Fitting a nanobody to the loops of MsrB

How does a binder hold on to a surface made largely of loops, where greasy side chains lie among charged ones? Covering the nonpolar groups releases water, but covering a charge or a backbone amide is costly unless the binder supplies a partner for it. That is the problem at this site on peptide methionine sulfoxide reductase MsrB, an enzyme that repairs oxidized methionine.

The target sequence is: MTEYRKDPDRIAALSPEEYRVTQKNGTERPGTGKYLNNKEPGIYVDIVSGEPLFASSDKYESGCGWPSFTKPIESAHVAEKHDFTMGMIRTEVRSRDGDSHLGHVFPDGPSDRGGLRYCINSASLRFIHRDDMEAQGYGAYLDQVEDVT

The starting binder, a 125-residue nanobody, is: QVQLVESGGGSVQAGGSLRLSCAASGYTDDNYIFGWFRQAPGKEREGVAALNPKIGYIYYADSVKGRFTVSLDNAKNTVYLQMNSLKPEDTALYYCAAGDVRSIRRSPAIQFSYWGQGTQVTVSA

Backbone model:
């Protein structure tokens, strides 16, 4: 069974933007993330821990300016922290083992796909193309990745 | 216009339970989230729990997780807050609130724009 952790060496290797987003709860500028327009088949893992977080099959265009997903690959790899402030609510999403800030989840997602929108910073993610998934130890998730025609 | 009326507050000893009710009316679609906030004397109002009935998504503050349960009775249009294992720190004026989930189009958060008048909960040691 694969164990994931908050890896100090990976944190030390992060770019300033990746560090600001994952470790200091920053938000990348809308429209600027490297995976915003990525349509390739694969999975997105925590750039710090390597935890599998999202699949390309669950990615959709929401118009929000950040990569958007309808659900995580496994709910056990994401943690939700509800922030109730001044008569408002926002739900932060973090990786469970890497404890990286990922973004937020909102209840305005497609209703036929569960109604949730996971709005995620590209700076928190590393994309693993379907063709590389088995070699990198993610073969168990191949059935969640759509075929590209 | 959404209207909210709370009831069920009172005094209870630590370890006890209370059930708050919020009669909700005036909403015209299913894009509303219902929640409970509380304000202790000298403190800022804080969120406690919320429920999005359309998708069944439930929000809890960490301080109440496992002890409080929010629910909706659609037949009665009533939102409940079941409070178990109450602590003196739970003493506060509890407000029912509602927000239009579409408010996130103008803010990175769901805004609760409709509020009841509040019901007092007092938990003695």
């Amino acid at each position: 069974m694969t164990e994931y952790r908050k890896d100090p060496d990976r944190i030390a290797a992060l770019s300033p933007e990746e560090y600001r987003v994952t470790q200091k709860n920053g938000t990348e500028r809308p429209g600027t993330g490297k995976y915003l327009n990525n349509k390739e088949p694969g999975i997105y893992v925590d750039i710090v821990s390597g935890e599998p977080l999202f699949a390309s099959s669950d990615k959709y265009e929401s118009g929000c300016g950040w990569p958007s997903f309808t659900k995580p690959i496994e709910s056990a790899h994401v943690a939700e922290k509800h922030d109730f402030t001044m008569g408002m609510i926002r739900t932060e999403v973090r990786s469970r083992d890497g404890d990286s800030h990922l973004g937020h989840v909102f209840p305005d997602g497609p209703s036929d796909r569960g109604g949730l929108r996971y709005c995620i910073n590209s700076a928190s993610l590393r994309f693993i193309h379907r063709d590389d998934m088995e070699a990198q130890g993610y073969g168990a998730y191949l059935d969640q990745v759509e075929d590209v025609t | 216009q959404v209207q909210l009326v709370e009831s069920g507050g009172g005094s209870v000893q630590a370890g006890g339970s209370l059930r708050l009710s919020c009669a909700a009316s005036g909403y015209t679609d299913d894009n509303y989230i219902f929640g409970w906030f509380r304000q202790a004397p000298g403190k800022e109002r804080e969120g406690v729990a919320a429920l999005n009935p359309k998708i069944g998504y439930i929000y809890y503050a960490d301080s109440v997780k496992g002890r409080f349960t929010v629910s909706l009775d659609n037949a009665k249009n009533t939102v409940y807050l079941q409070m178990n294992s109450l602590k003196p720190e739970d003493t506060a004026l509890y407000y029912c609130a509602a927000g239009d989930v579409r408010s996130i189009r103008r803010s990175p958060a769901i805004q609760f724009s409709y509020w009841g008048q509040g019901t007092q909960v007092t938990v003695s040691a």

Every structure and every change in binding here is a computed prediction, and none has been measured. Residues are numbered sequentially along each chain, without an antibody numbering scheme.

At the start, the binder's CDR2 loop lies against the target's Glu80, His82, Phe84 and Leu116. CDR3 covers target residues Phe106 to Asp108 and pairs backbone to backbone with Gly87 and Ile89. Each step makes several swaps in the incumbent, the best design so far, and is compared with it.

The first step puts N52E and Y57G into CDR2, and the binder shows a large predicted loss of affinity. Its Tyr57 had hydrogen-bonded to the target's Glu80 and rested against His82 and Leu116, while Asn52 only grazed Pro107. The variant has no reliable placement, so explanations are inferences: glycine gives up the tyrosine's side-chain contacts, and glutamate may bring an unpartnered charge near a nonpolar ring.

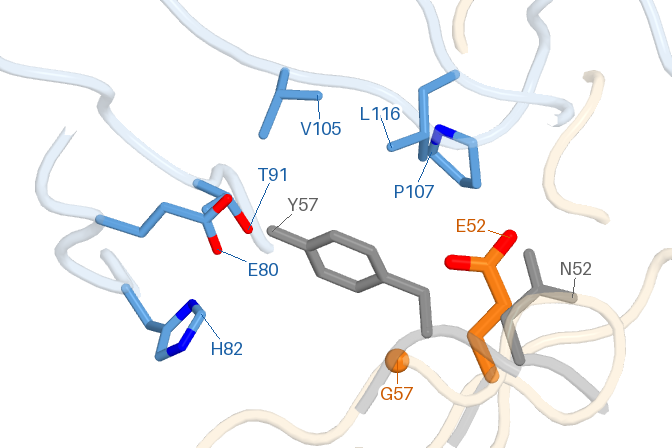
Y57G and N52E near the target's Glu80, His82, Pro107 and Leu116, with old side chains in gray, new ones in orange and target residues in blue. Dashes in these pictures mark polar contacts in a single prediction; only those that persist from model to model count as bonds in the text.

Next come N52L in CDR2 and I110T in CDR3, and predicted affinity falls. The binder's Ile110 had paired its backbone with the target's Ile89 while its side chain touched Ile89 and Pro107. Threonine is similarly branched but brings a hydroxyl into that greasy spot. This may be the cost, although the model cannot settle on a pose and Leu52 could also contribute.

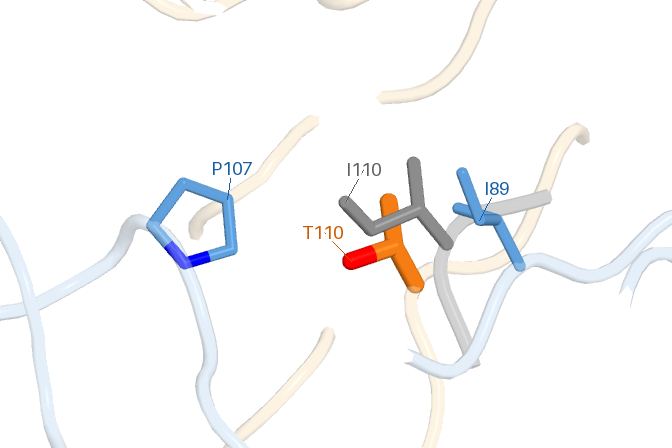
I110T beside the target's Ile89 and Pro107.

With Y57R in CDR2 and I104L and R106S in CDR3, the modeled complex suggests tighter binding. The binder's Arg57 turns the hydrogen bond with the target's Glu80 into a salt bridge, giving up His82 but still lying along Leu116. Leu104 touches Phe106 and Asp108 as isoleucine did, and binder position 106 has no lasting contact before or after. The charge pair is the most visible explanation, but it is not tested alone. All three swaps are carried forward.

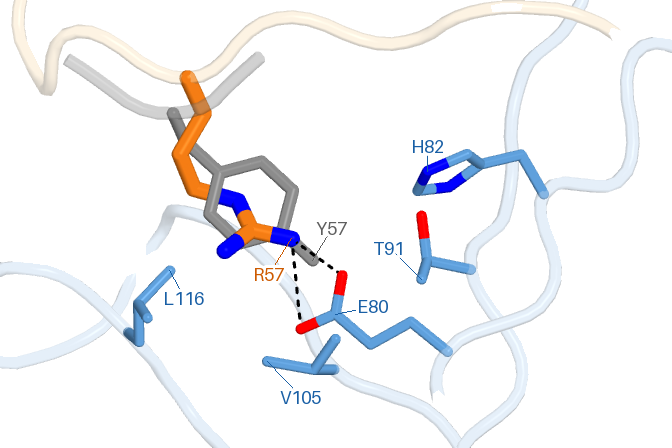
Y57R among the target's Glu80, His82 and Leu116.

Combining R57Y and Y59E in CDR2 with L104I in CDR3 makes predicted binding much weaker. No dependable pose emerges. Two swaps restore starting residues, at the price of the salt bridge. The third replaces the binder's Tyr59, whose ring lay against the target's His82, Phe84 and Ile89, with a carboxylate that probably suits those mostly nonpolar neighbors poorly.

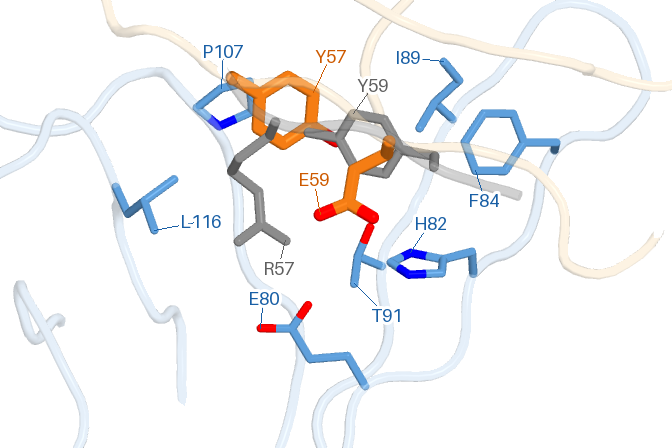
Y59E and R57Y near the target's Glu80, His82, Phe84 and Ile89.

The outcome of R57L in CDR2, with V101T and F112Y in CDR3, is a large predicted loss of binding. The binder's position becomes uncertain, leaving several suspects. Leucine cannot pair with the target's Glu80, threonine adds polarity where Val101 met Pro107, and tyrosine adds a hydroxyl to a ring that sat against Gly87, Met88 and Ile89.

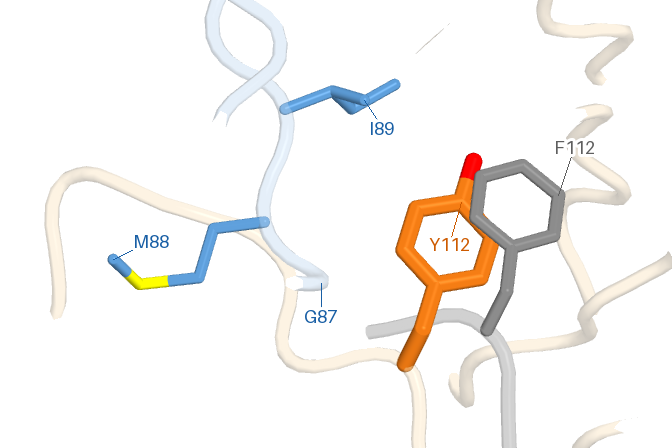
F112Y beside the target's Gly87, Met88 and Ile89.

The predicted effect of N52A and R57G in CDR2, with L104Y in CDR3, is strongly detrimental. The target's Glu80 again loses its arginine partner, and a bulky ring replaces the leucine that fitted against Phe106 and Asp108. Without a trustworthy pose, crowding by the binder's Tyr104 cannot be told apart from losses in CDR2.

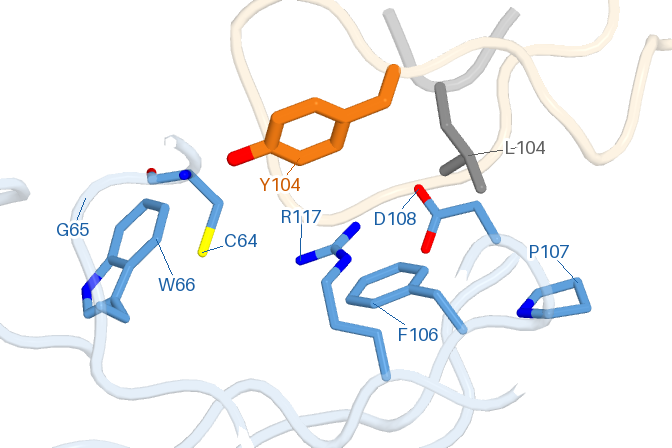
L104Y near the target's Trp66, Phe106 and Asp108.

Carrying P108W, I110V and F112L, all in CDR3, the binder shows a loss of predicted affinity. Its Trp108 reaches the target's Thr27, Trp66, His104 and Phe106, where proline made only glancing contact. The smaller Val110 and Leu112 keep their backbone hydrogen bonds, but lose side-chain contact with Ile89 and Met88 respectively, and the binder's Tyr59 also slips off Ile89. New surface at the tryptophan apparently does not make up for a looser fit on this loop.

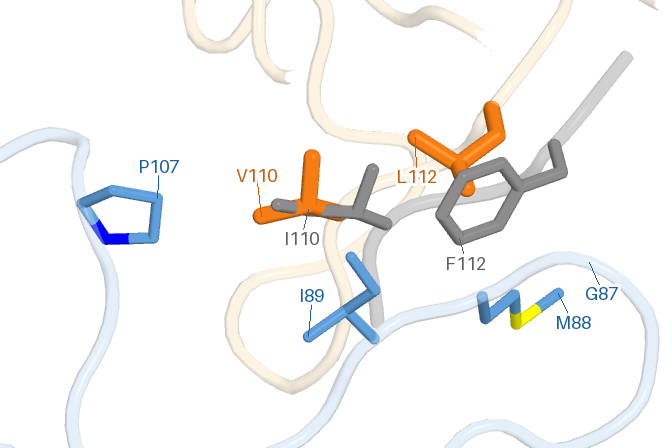
I110V and F112L against the target's Gly87, Met88, Ile89 and Pro107.

For the variant with A50V in CDR2 and F112H in CDR3, predicted affinity falls steeply. The binder's Ala50 touched the target's Phe84, where valine may be too large. Histidine keeps a ring at position 112, but a more polar one than the patch around Ile89 may accept. The model offers no firm arrangement in which to check either idea.

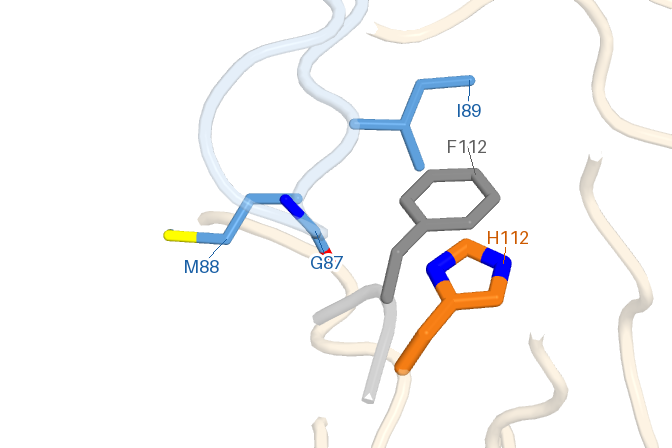
F112H next to the target's Gly87, Met88 and Ile89.

With I55L and Y59H in CDR2 and V101T and F112H in CDR3, the modeled complex suggests far looser binding. The binder moves to the target's N-terminal stretch, with His59 against Pro8 and Ile11, Thr101 against Ala13, and His112 hydrogen-bonded to Asp9. Three of the swaps make contact residues more polar, so the move probably reflects a lost grip on the original site.

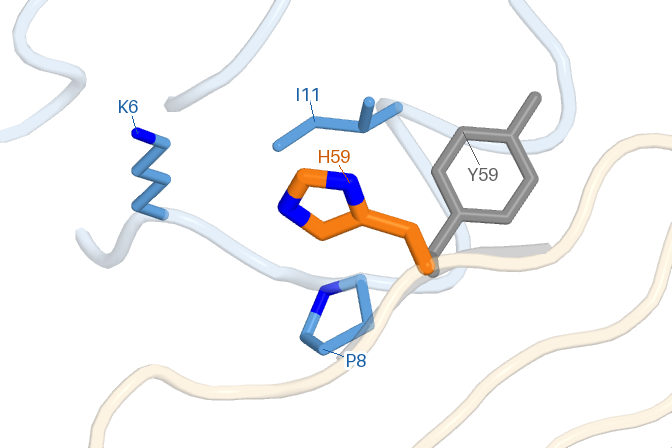
Y59H near the target's Lys6, Pro8 and Ile11, with the old binder laid onto the new pose.

L104I, S107G and I110V, all in CDR3, make predicted binding essentially no different. The binder's Ile104 still meets the target's Phe106 and Asp108, and position 107 stays free of steady contact. Val110 keeps the backbone bond and touches both Ile89 and Pro107, which suggests that valine can serve here and was not by itself the trouble beside Trp108 and Leu112. The incumbent stays.

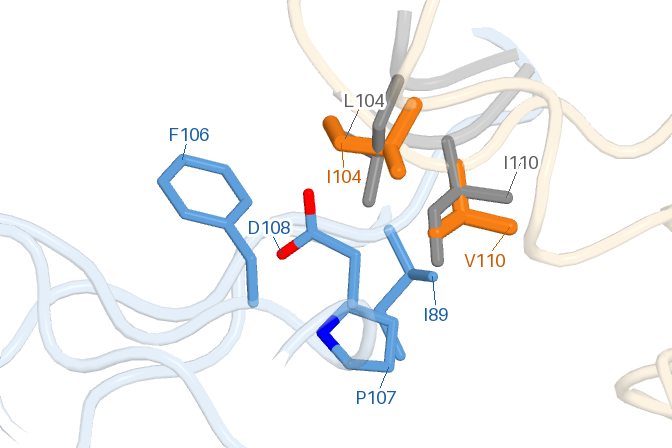
I110V and L104I against the target's Ile89, Phe106, Pro107 and Asp108.

The outcome of D100N, A109G and S113A, also in CDR3, is a predicted gain in binding. Binder positions 100 and 113 make no lasting contact, and Gly109 only brushes the target's Met88 and Arg90, which alanine had pressed against. However, the neighboring Pro108 gains a backbone hydrogen bond to Arg90. Glycine may let the loop settle into that position, though the other swaps could matter too. This design becomes the incumbent.

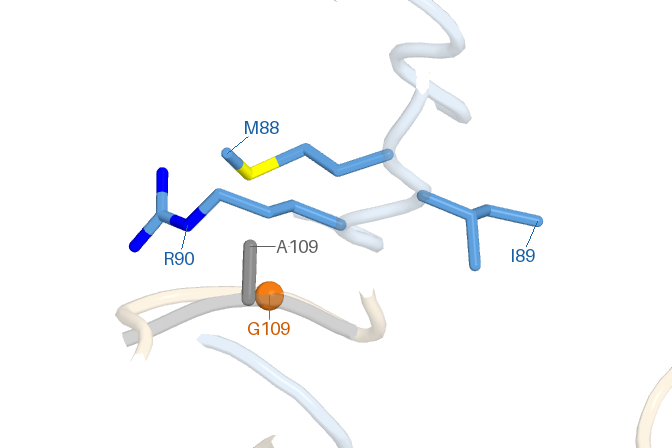
A109G beside the target's Met88, Ile89 and Arg90.

The predicted effect of R57Y in CDR2, with V101M and P108T in CDR3, is sharply unfavorable. The binder's Tyr57 regains His82 but trades the salt bridge with the target's Glu80 for a hydrogen bond. Met101 keeps Pro107 and loses Asp108, while Thr108 lacks the bond to Arg90. Elsewhere, the binder's Ile110 and Phe112 lose side-chain contact with Ile89 and Met88 respectively. The damage seems spread over both loops.

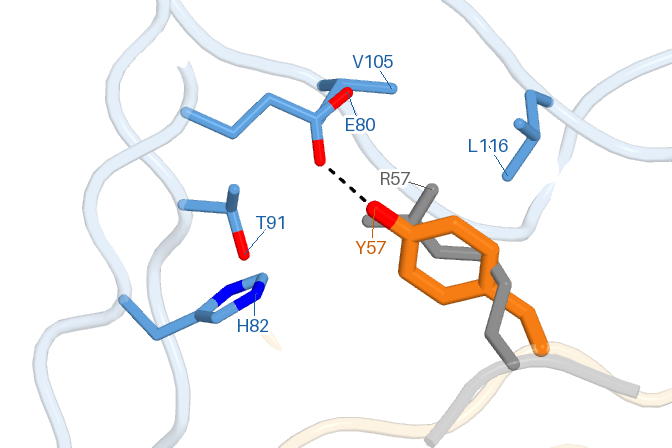
R57Y among the target's Glu80, His82 and Leu116.

With N52V in CDR2 and G99L, L104I and P108E in CDR3, the binder shows a gain in predicted affinity. Its Val52 makes solid contact with the target's Pro107, and Ile104 adds Pro107 to Phe106 and Asp108, although Val101 leaves that proline. Leu99 has no steady contact. Glu108 gives up the backbone bond to Arg90 and forms no salt bridge with it. Phe112 loses touch with Gly87 and Met88, but the framework's Gly47 gains a backbone bond with the target's Phe84. That bond and a better fit around Pro107 plausibly outweigh the losses. All four swaps are kept.

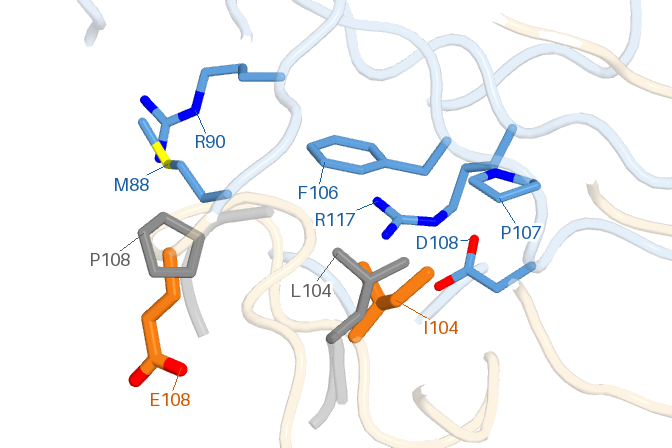
L104I and P108E near the target's Met88, Arg90, Phe106, Pro107 and Asp108.

For the variant with Y59N in CDR2 and S106K and F112L in CDR3, predicted affinity drops a long way. In the incumbent, the binder's Ser106 now nestles against the target's Trp66 and Phe106 and hydrogen-bonds to Arg117. Lysine loses these contacts, touches Cys64 and puts its positive charge close to Arg117, where repulsion is likely. Asn59 hydrogen-bonds to His82 but abandons Phe84 and Ile89. Leu112 still touches Ile89 and makes a backbone bond to Gly87, so the other two swaps look more suspect.

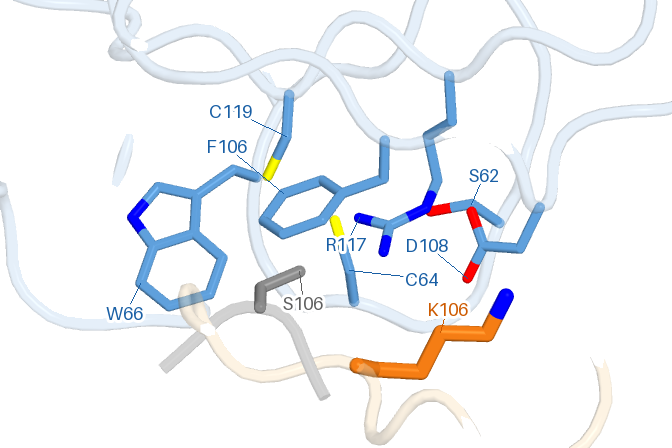
S106K near the target's Cys64, Trp66, Phe106 and Arg117.

With V101L and S103Y in CDR3, the modeled complex suggests tighter binding. The binder's Val101 had been touching the target's Asp108, whereas the longer leucine rests on Pro107, a more natural partner for a hydrocarbon side chain. Position 103 has no steady contact as serine or tyrosine, so the contacts do not explain any part it plays. Both swaps are kept.

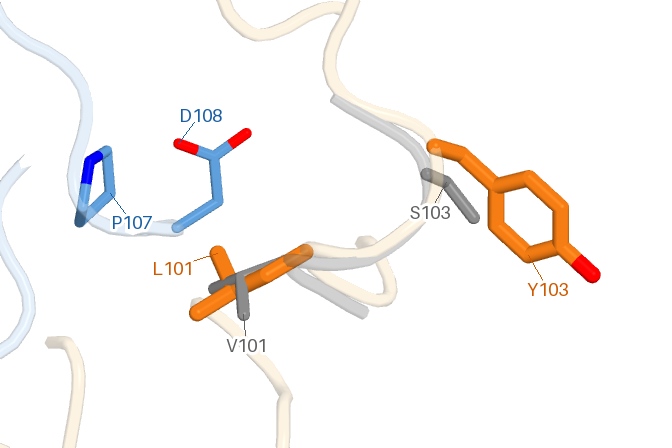
V101L and S103Y with the target's Pro107 and Asp108.

This design is the best overall, with a confidently modeled interface and much stronger predicted binding than the start. It carries N52V, Y57R, G99L, D100N, V101L, S103Y, R106S, P108E, A109G and S113A, with position 104 back at isoleucine.

Its sequence is: QVQLVESGGGSVQAGGSLRLSCAASGYTDDNYIFGWFRQAPGKEREGVAALVPKIGRIYYADSVKGRFTVSLDNAKNTVYLQMNSLKPEDTALYYCAALNLRYIRSSEGIQFAYWGQGTQVTVSA

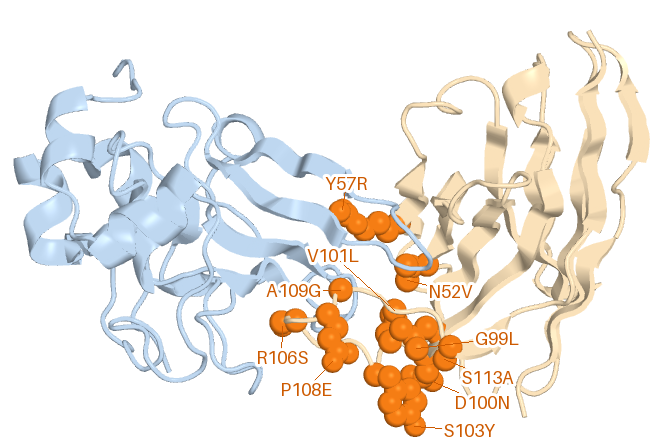
The whole final complex, with the target in pale blue, the binder in pale orange and side chains that differ from the start as orange spheres.

What does this target want? Since no swap is tried alone, the answer rests on patterns. The predictions favor arginine at binder position 57, paired with the target's Glu80, and tyrosine at 59, covering His82, Phe84 and Ile89. They favor aliphatic side chains around the target's Pro107, supplied by Val52, Ile55, Leu101, Ile104 and Ile110. Shape seems to matter as well as greasiness, because leucine at 52 and methionine at 101 appear only in designs that fare worse.

Along the target's loop from Phe84 to Ile89, the predictions favor backbone pairing through the framework's Arg45 and Gly47 and through CDR3 positions 110 and 112, with isoleucine or valine at 110 and phenylalanine at 112. A small, neutral serine at binder position 106 suits the target's Trp66 and Arg117, and glycine at 109 may help the loop fit. They disfavor removing Glu80's charged partner, replacing the rings at 59 and 112 with smaller or more polar groups, putting threonine against Pro107, and bringing a positive charge close to Arg117.